Side chains at the interface of a minibinder and a putative endonuclease

A tryptophan, flanked in its helix by a tyrosine and a histidine, is the landmark of our site on a putative endonuclease from Bacteroidota. The binder is a three-helix miniprotein of 76 residues.

Target sequence: MYKTKGTHNYYIYILTNKNKTVLYIGVTNSLKERLYWHQNPDPVTRHFTHKYSCCHLIYYEDFKDIDEAIKREKQLKGWRREKKEILINEFNPEWKFLNNEI

Starting design: QSESEKIEEIIEEVGYNDYGGPSDEESLEQARDVIVLQNRADHRTYEAHLNGEDPVAAILAQAREVAAEILARRAQ

Predicted complex (target, then binder):
Amino acid sequence: MYKTKGTHNYYIYILTNKNKTVLYIGVTNSLKERLYWHQNPDPVTRHFTHKYSCCHLIYYEDFKDIDEAIKREKQLKGWRREKKEILINEFNPEWKFLNNEI
Amino acid sequence: QSESEKIEEIIEEVGYNDYGGPSDEESLEQARDVIVLQNRADHRTYEAHLNGEDPVAAILAQAREVAAEILARRAQ
């Protein structure tokens, strides 16, 4: 069953914390399900985003091909923070938390 | 290092982020496996949430199962 927003199968995304001082980059086939996981820490998993309360979505790109999403993720992880900020500013200049809009 | 500790390390790895370290020269195929298994675990956990089931137990069971599959695949 297709989601209402099209046929894209994969996303890269960037999360930040409340103070917008940390950036986290990931890949998923479902932003909603992945954000649920980031927002609902469990007692066994000591994931970085849970440790820093880094669960606010500020950027994403969609892809049909998982390989392209992975390549993009690796590319972004190699960038310095200021270059990531340029990308985010073009997409989401107010750095709004987009969690409820997806 | 115990198998349980290795499994927990893989669970942590699937979401690791923007520190920019050169940490992950994973092949494209290895990265695909991790993401597919992560997505499967996320879906099962989210279903538990929608059904009013205890998501912590579902998260733990699915995360361990996925990590065990990743660990077994990497050992080949």

All structures and changes in binding here are computed, not measured. Each round alters the parent sequence, meaning the best design so far, and is judged against it.

Round 1. Is the R32->W variant worse at binding than the parent sequence? Result: yes, it is predicted to be worse. In binder helix 2, R32 lies against target I66 and forms a salt bridge with target D67. Tryptophan cannot pair with that charge, which may be why the variant has no reliable pose. Arginine stays.

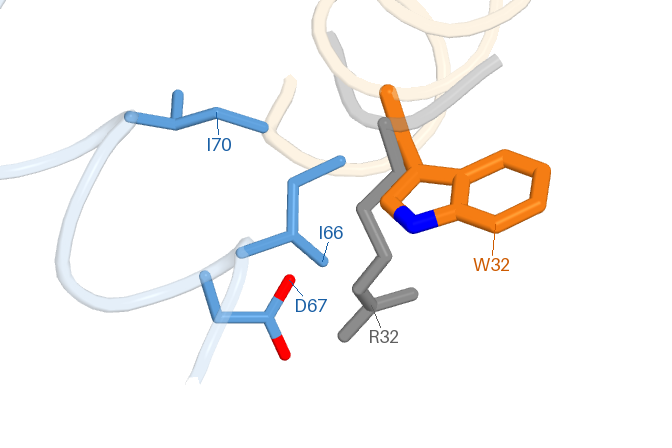
R32->W beside target I66, D67 and I70, with the old side chain gray, the new one orange and target residues blue. The close-ups each come from a single predicted structure, whose polar contacts are dashed; only those that persist from model to model count as bonds in the text.

Round 2. Does I35->H enhance binding? Result: no, predicted binding is about the same. Binder I35, in helix 2, rests on a hydrophobic patch of target V27, I66 and I70. The more polar histidine cannot be placed with confidence, so contacts do not explain the tie. We keep isoleucine.

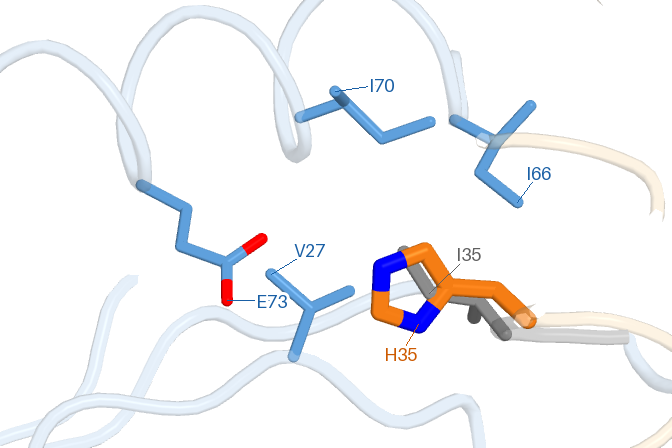
I35->H among target V27, I66, I70 and E73.

Round 3. Is H43->A enhancing, neutral or detrimental for affinity? Result: neutral, as computed. Binder H43, in helix 2, leans on target E33 and hydrogen bonds to it. Alanine only grazes that glutamate, and the pose shifts. The bond seems dispensable, though H43 remains.

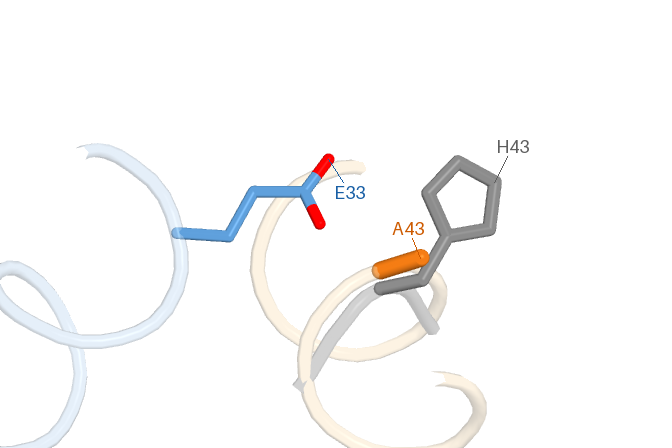
H43->A next to target E33.

Round 4. Can you tell whether H49->L affects binding? Result: it seems to, as predicted binding weakens. Binder H49, in helix 2, sits against target Y36, whereas leucine yields no dependable pose. A flat, polar ring may suit that tyrosine better than a branched hydrocarbon, and histidine is retained.

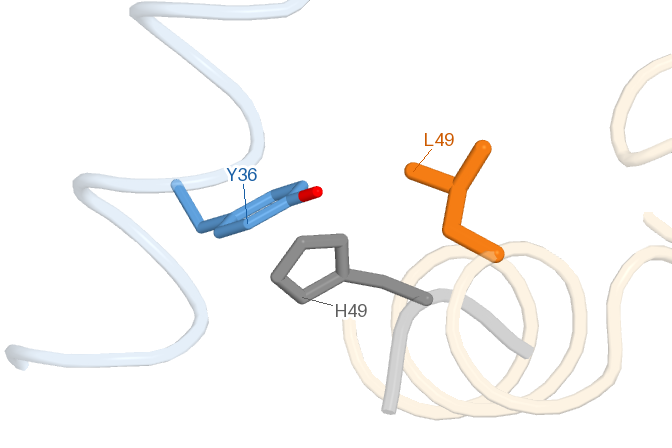
H49->L beside target Y36.

Round 5. Does N17->W make a worse binder than the parent sequence? Result: no, the two are predicted to be equivalent. Binder N17, in helix 1, only brushes target K77. In a shifted pose, tryptophan meets target V44, and binder P22 gains a backbone hydrogen bond with target K77. These contacts bring no net advantage, so N17 stays.

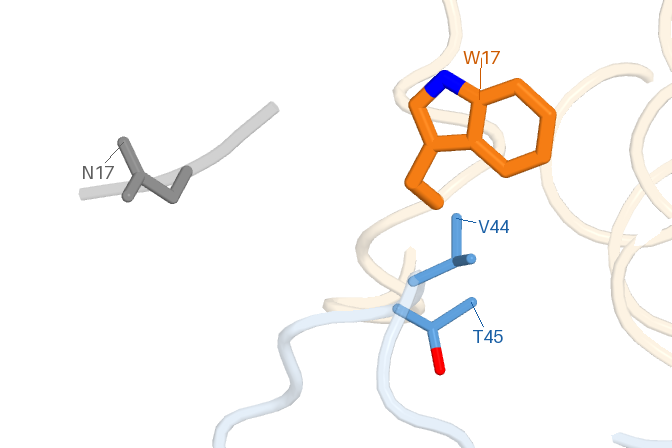
N17->W near target V44 and T45, with the old binder laid onto the new pose.

Round 6. Do D18->A and I59->A together enhance binding? Result: yes, predicted binding improves. Binder D18, in helix 1, lies against target Y24, and binder I59, in helix 3, against target D42. Neither alanine holds a steady contact, and the pose moves. Smaller side chains may let the binder settle better, but we cannot credit either alone. Both enter the parent sequence.

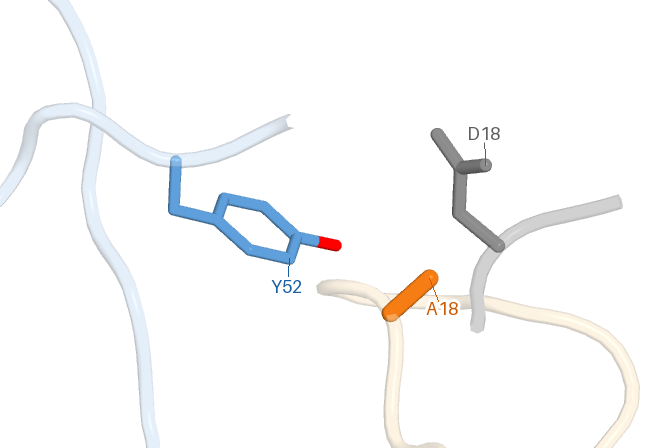
D18->A near target Y52, with the old binder laid onto the new pose.

Round 7. How would you classify D42->F: enhancing, neutral or detrimental? Result: strongly detrimental to predicted affinity. Binder D42, in helix 2, contacts target E33 and R34, forming a salt bridge with the latter. Phenylalanine gives no trustworthy pose, plausibly because it removes the charge and pushes a bulky ring among polar groups. Aspartate stays.

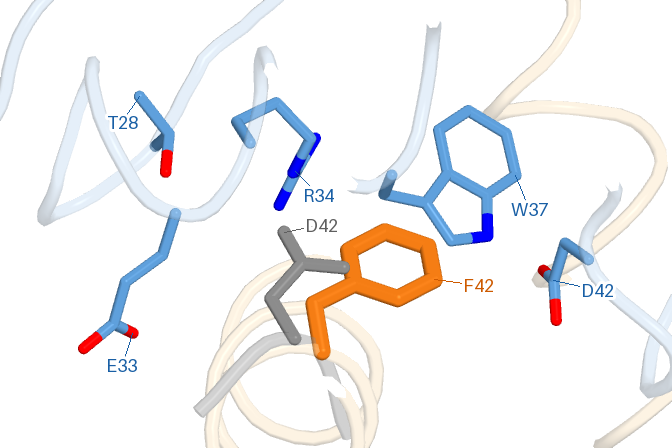
D42->F among target T28, E33, R34, W37 and D42.

Round 8. Do L28->R and T45->V together affect binding? Result: they seem to, as predicted binding weakens greatly. In binder helix 2, L28 rests on target D67 and I70, while binder T45 meets target Y36. The variant has no convincing pose, so we cannot say whether the new charge, the lost hydroxyl or something else is responsible. Neither substitution is kept.

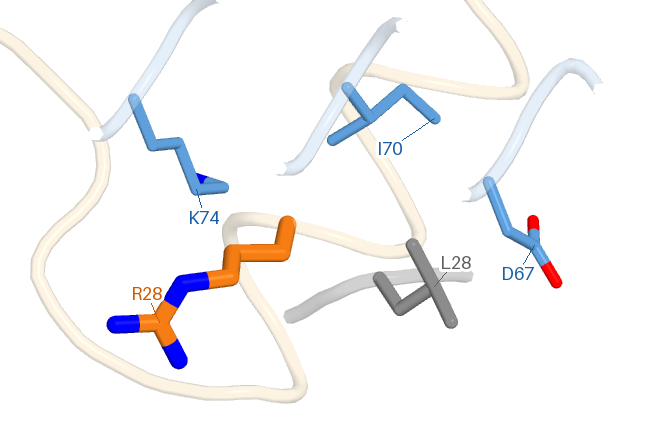
L28->R near target D67, I70 and K74, with the variant laid onto the earlier pose.

Round 9. Is Q38->F worse for binding? Result: yes, it is predicted to be far worse. Binder Q38, in helix 2, hydrogen bonds to the backbone of target V27 and to target R34, against which it also lies. A phenyl ring cannot supply those bonds, perhaps explaining why no clear pose emerges. Glutamine remains.

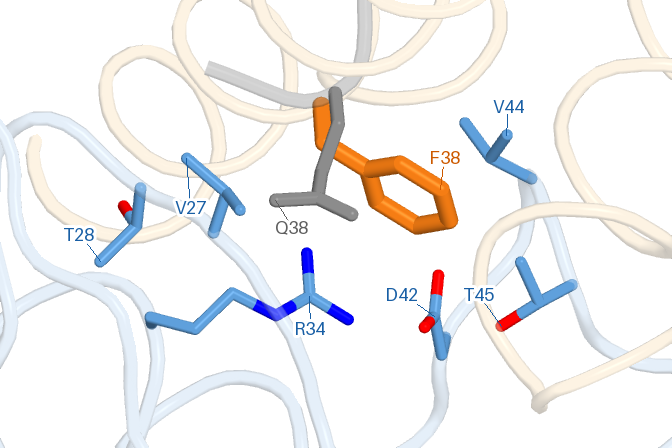
Q38->F among target V27, T28, R34, D42, V44 and T45.

Round 10. Does H49->R enhance binding? Result: no, it sharply reduces predicted binding. Binder H49 now hydrogen bonds to target Y36 as well as resting on it, while the arginine variant cannot be positioned reliably. Since leucine also loses, the site may prefer a compact polar ring to either a hydrocarbon or a long cation. H49 stays.

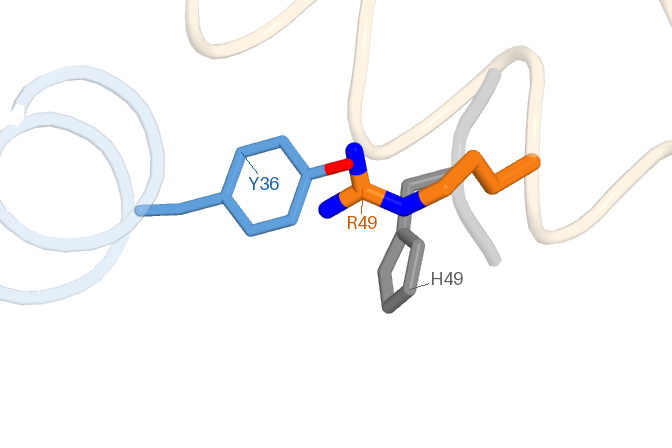
H49->R beside target Y36, with the variant laid onto the earlier pose.

Round 11. Is Q38->D enhancing, neutral or detrimental? Result: strongly detrimental, as computed. You might expect aspartate to pair with target R34, yet its pose is uncertain. Taken with phenylalanine, this suggests that glutamine's reach and its amide, which can donate and accept hydrogen bonds, suit target V27 and R34. We keep it.

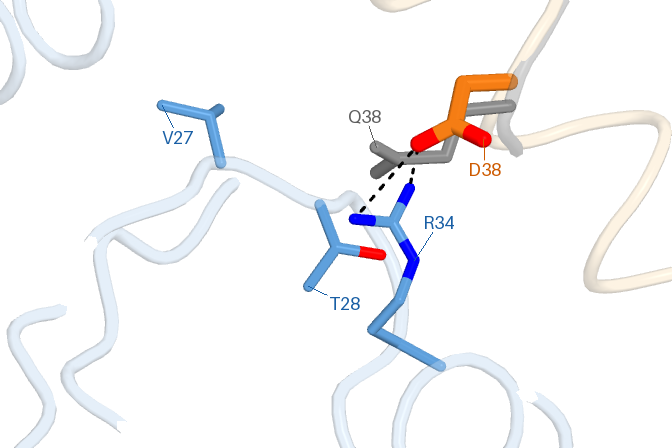
Q38->D near target V27, T28 and R34.

Round 12. Do Y16->W and A41->T together affect binding? Result: they do not appear to in the prediction. Neither binder position, in helices 1 and 2 respectively, holds a steady target contact before or after. The pose shifts and binder A18 meets target W37, without evident benefit. The parent sequence stands.

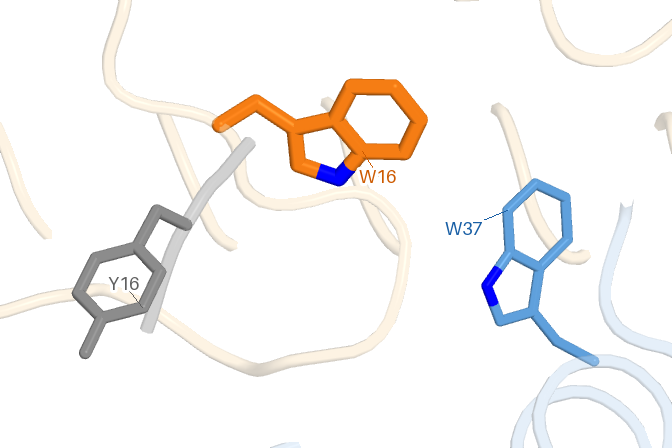
Y16->W near target W37, with the old binder laid onto the new pose.

Round 13. Is the Y19->M variant a worse binder? Result: no, it is modelled as equivalent. Binder Y19, in helix 1, only skims target Y24 at this stage. Flexible methionine reaches target R46 and H47, but binder V56 loses target P43. Gain and loss may cancel, and tyrosine stays.

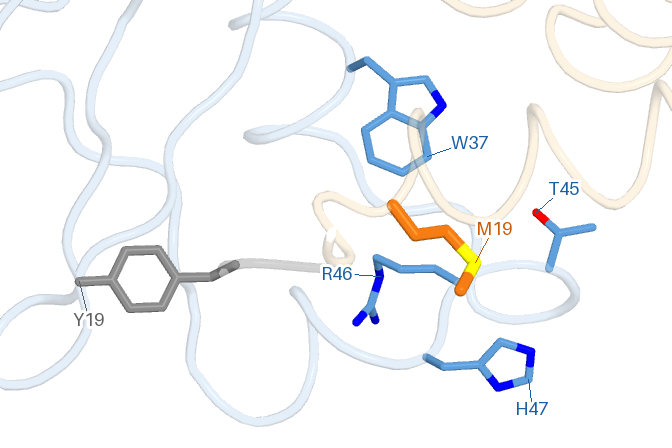
Y19->M near target W37, T45, R46 and H47, with the old binder laid onto the new pose.

Round 14. Does T45->G enhance binding? Result: yes, it greatly enhances predicted binding. Binder T45 rests on target Y36, whereas glycine just grazes target W37. Meanwhile binder D42 gains packing and a backbone hydrogen bond with that tryptophan, although it stops packing against target R34 and approaches the like-charged target D42. Glycine usually costs helix stability, but here it probably makes room for the large indole ring. G45 joins the parent sequence.

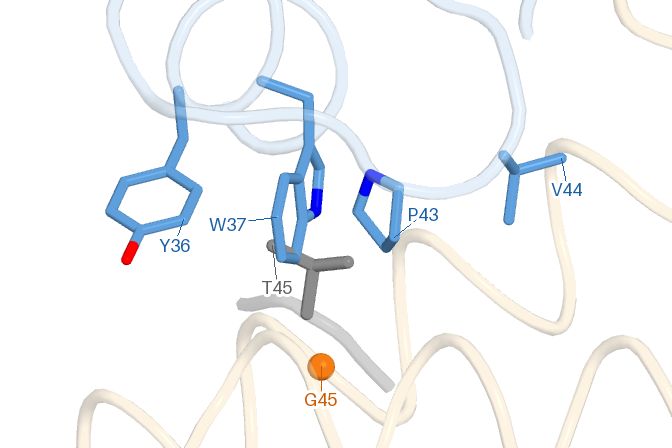
T45->G among target Y36, W37, P43 and V44.

Round 15. Would you call D42->A enhancing, neutral or detrimental? Result: detrimental to computed affinity. Alanine keeps the backbone hydrogen bond with target W37 but loses the packing there and the salt bridge to target R34. The pose shifts, and binder V56 trades target P43 for target D42 and V44. Relieving the like-charge encounter apparently cannot repay the losses, so aspartate stays.

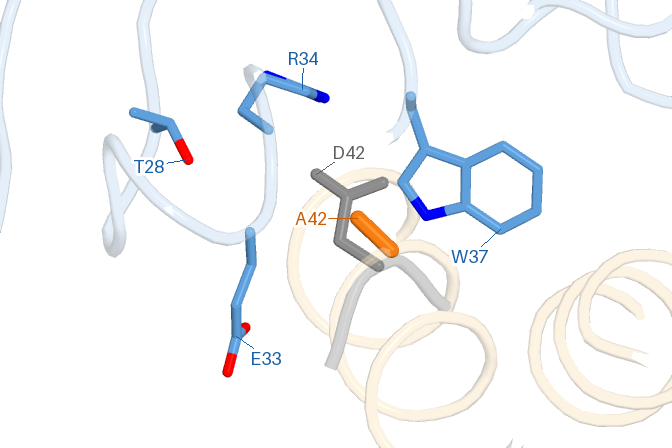
D42->A near target T28, E33, R34 and W37.

Round 16. Do L28->H and D42->M together affect binding? Result: they seem to, as modelled binding weakens greatly. Binder H28 keeps leucine's contacts, adds target K71 and hydrogen bonds to target D67. Binder M42 lies against target R34, W37 and F48, but the salt bridge is gone, and binder Q38 loses its hold on that arginine. Extra packing may be a poor exchange for these polar links, though neither substitution is isolated. Both are dropped.

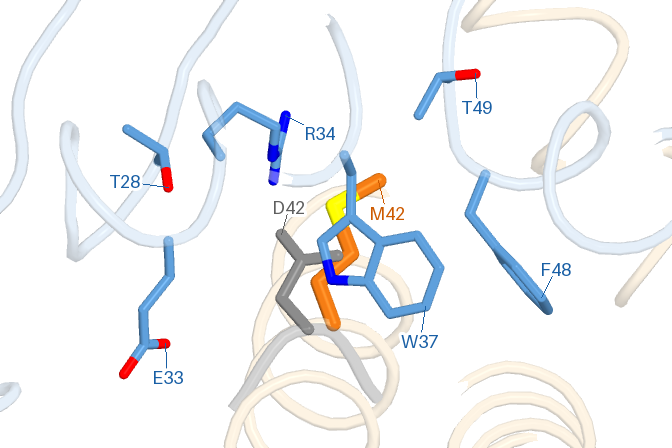
D42->M among target T28, E33, R34, W37, F48 and T49.

Round 17. Is V34->R worse for binding? Result: no, it is predicted to be better. Binder V34, in helix 2, has no steady target contact. The longer arginine forms a salt bridge with target E73, which presumably outweighs its closeness to the positive target K77. Binder V14 also gains contact with target V44. We carry the arginine forward.

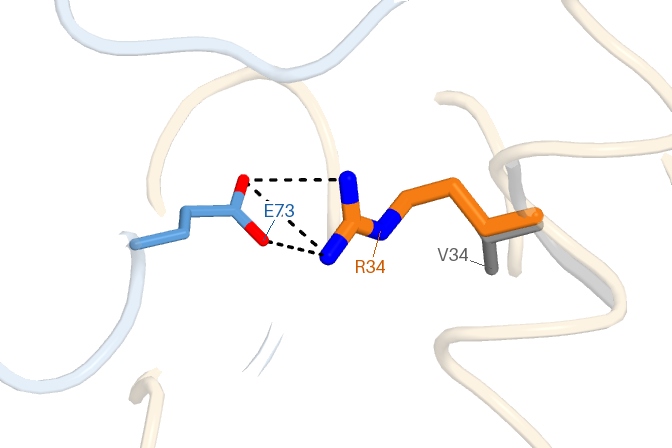
V34->R beside target E73.

Round 18. Does Y46->G enhance binding? Result: no, it reduces predicted binding. Binder Y46, in helix 2, covers target E33 and Y36, while glycine scarcely reaches target W37. Binder H49 also loses its hydrogen bond to target Y36, and binder Y19 and E26 lose contacts with target H38 and K74. The ring seems to provide useful packing, and it stays.

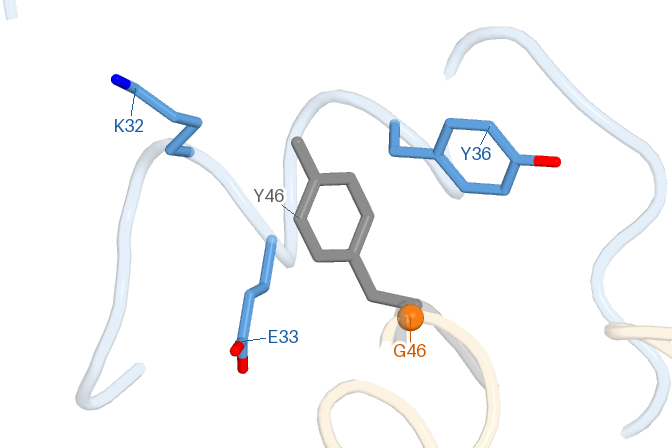
Y46->G near target K32, E33 and Y36.

The best design overall comes from round 17. It carries D18->A, V34->R, T45->G and I59->A, has a confidently modelled interface, and is predicted to bind far better than the start.

Final design: QSESEKIEEIIEEVGYNAYGGPSDEESLEQARDRIVLQNRADHRGYEAHLNGEDPVAAALAQAREVAAEILARRAQ

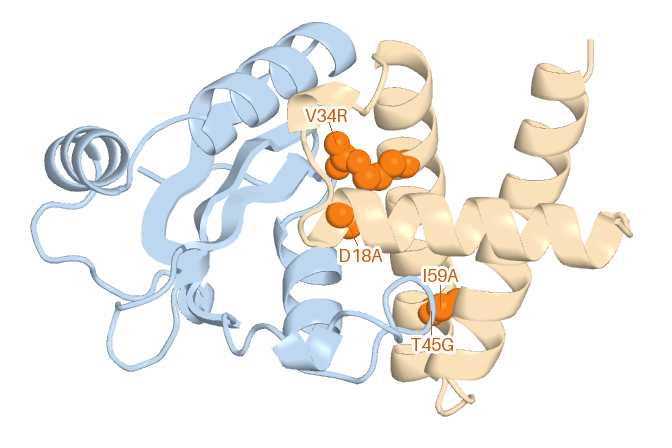
The final complex, with the target pale blue, the binder pale orange and side chains that differ from the start as orange spheres.

So what does this target want? The predictions favor an interface carried by binder helix 2, with charges matched to their partners: binder R32 to target D67, binder R34 to target E73, and binder D42 to target R34. Around target Y36 and W37, they favor glycine at binder position 45, with the rings of binder Y46 and H49 retained. Glutamine is preferred at binder position 38, although it is not among the final design's steady contacts. Binder L28, A31 and I35 cover the hydrophobic patch around target I70, though histidine ties at position 35. Alanines at binder positions 18 and 59 are favored as a pair.

The predictions argue against removing the charge at binder position 32 or 42, putting phenylalanine or aspartate at 38, and giving up the ring at 46 or 49. Nor do they reward added contacts as such: a side chain appears to help when its size and charge suit what it faces.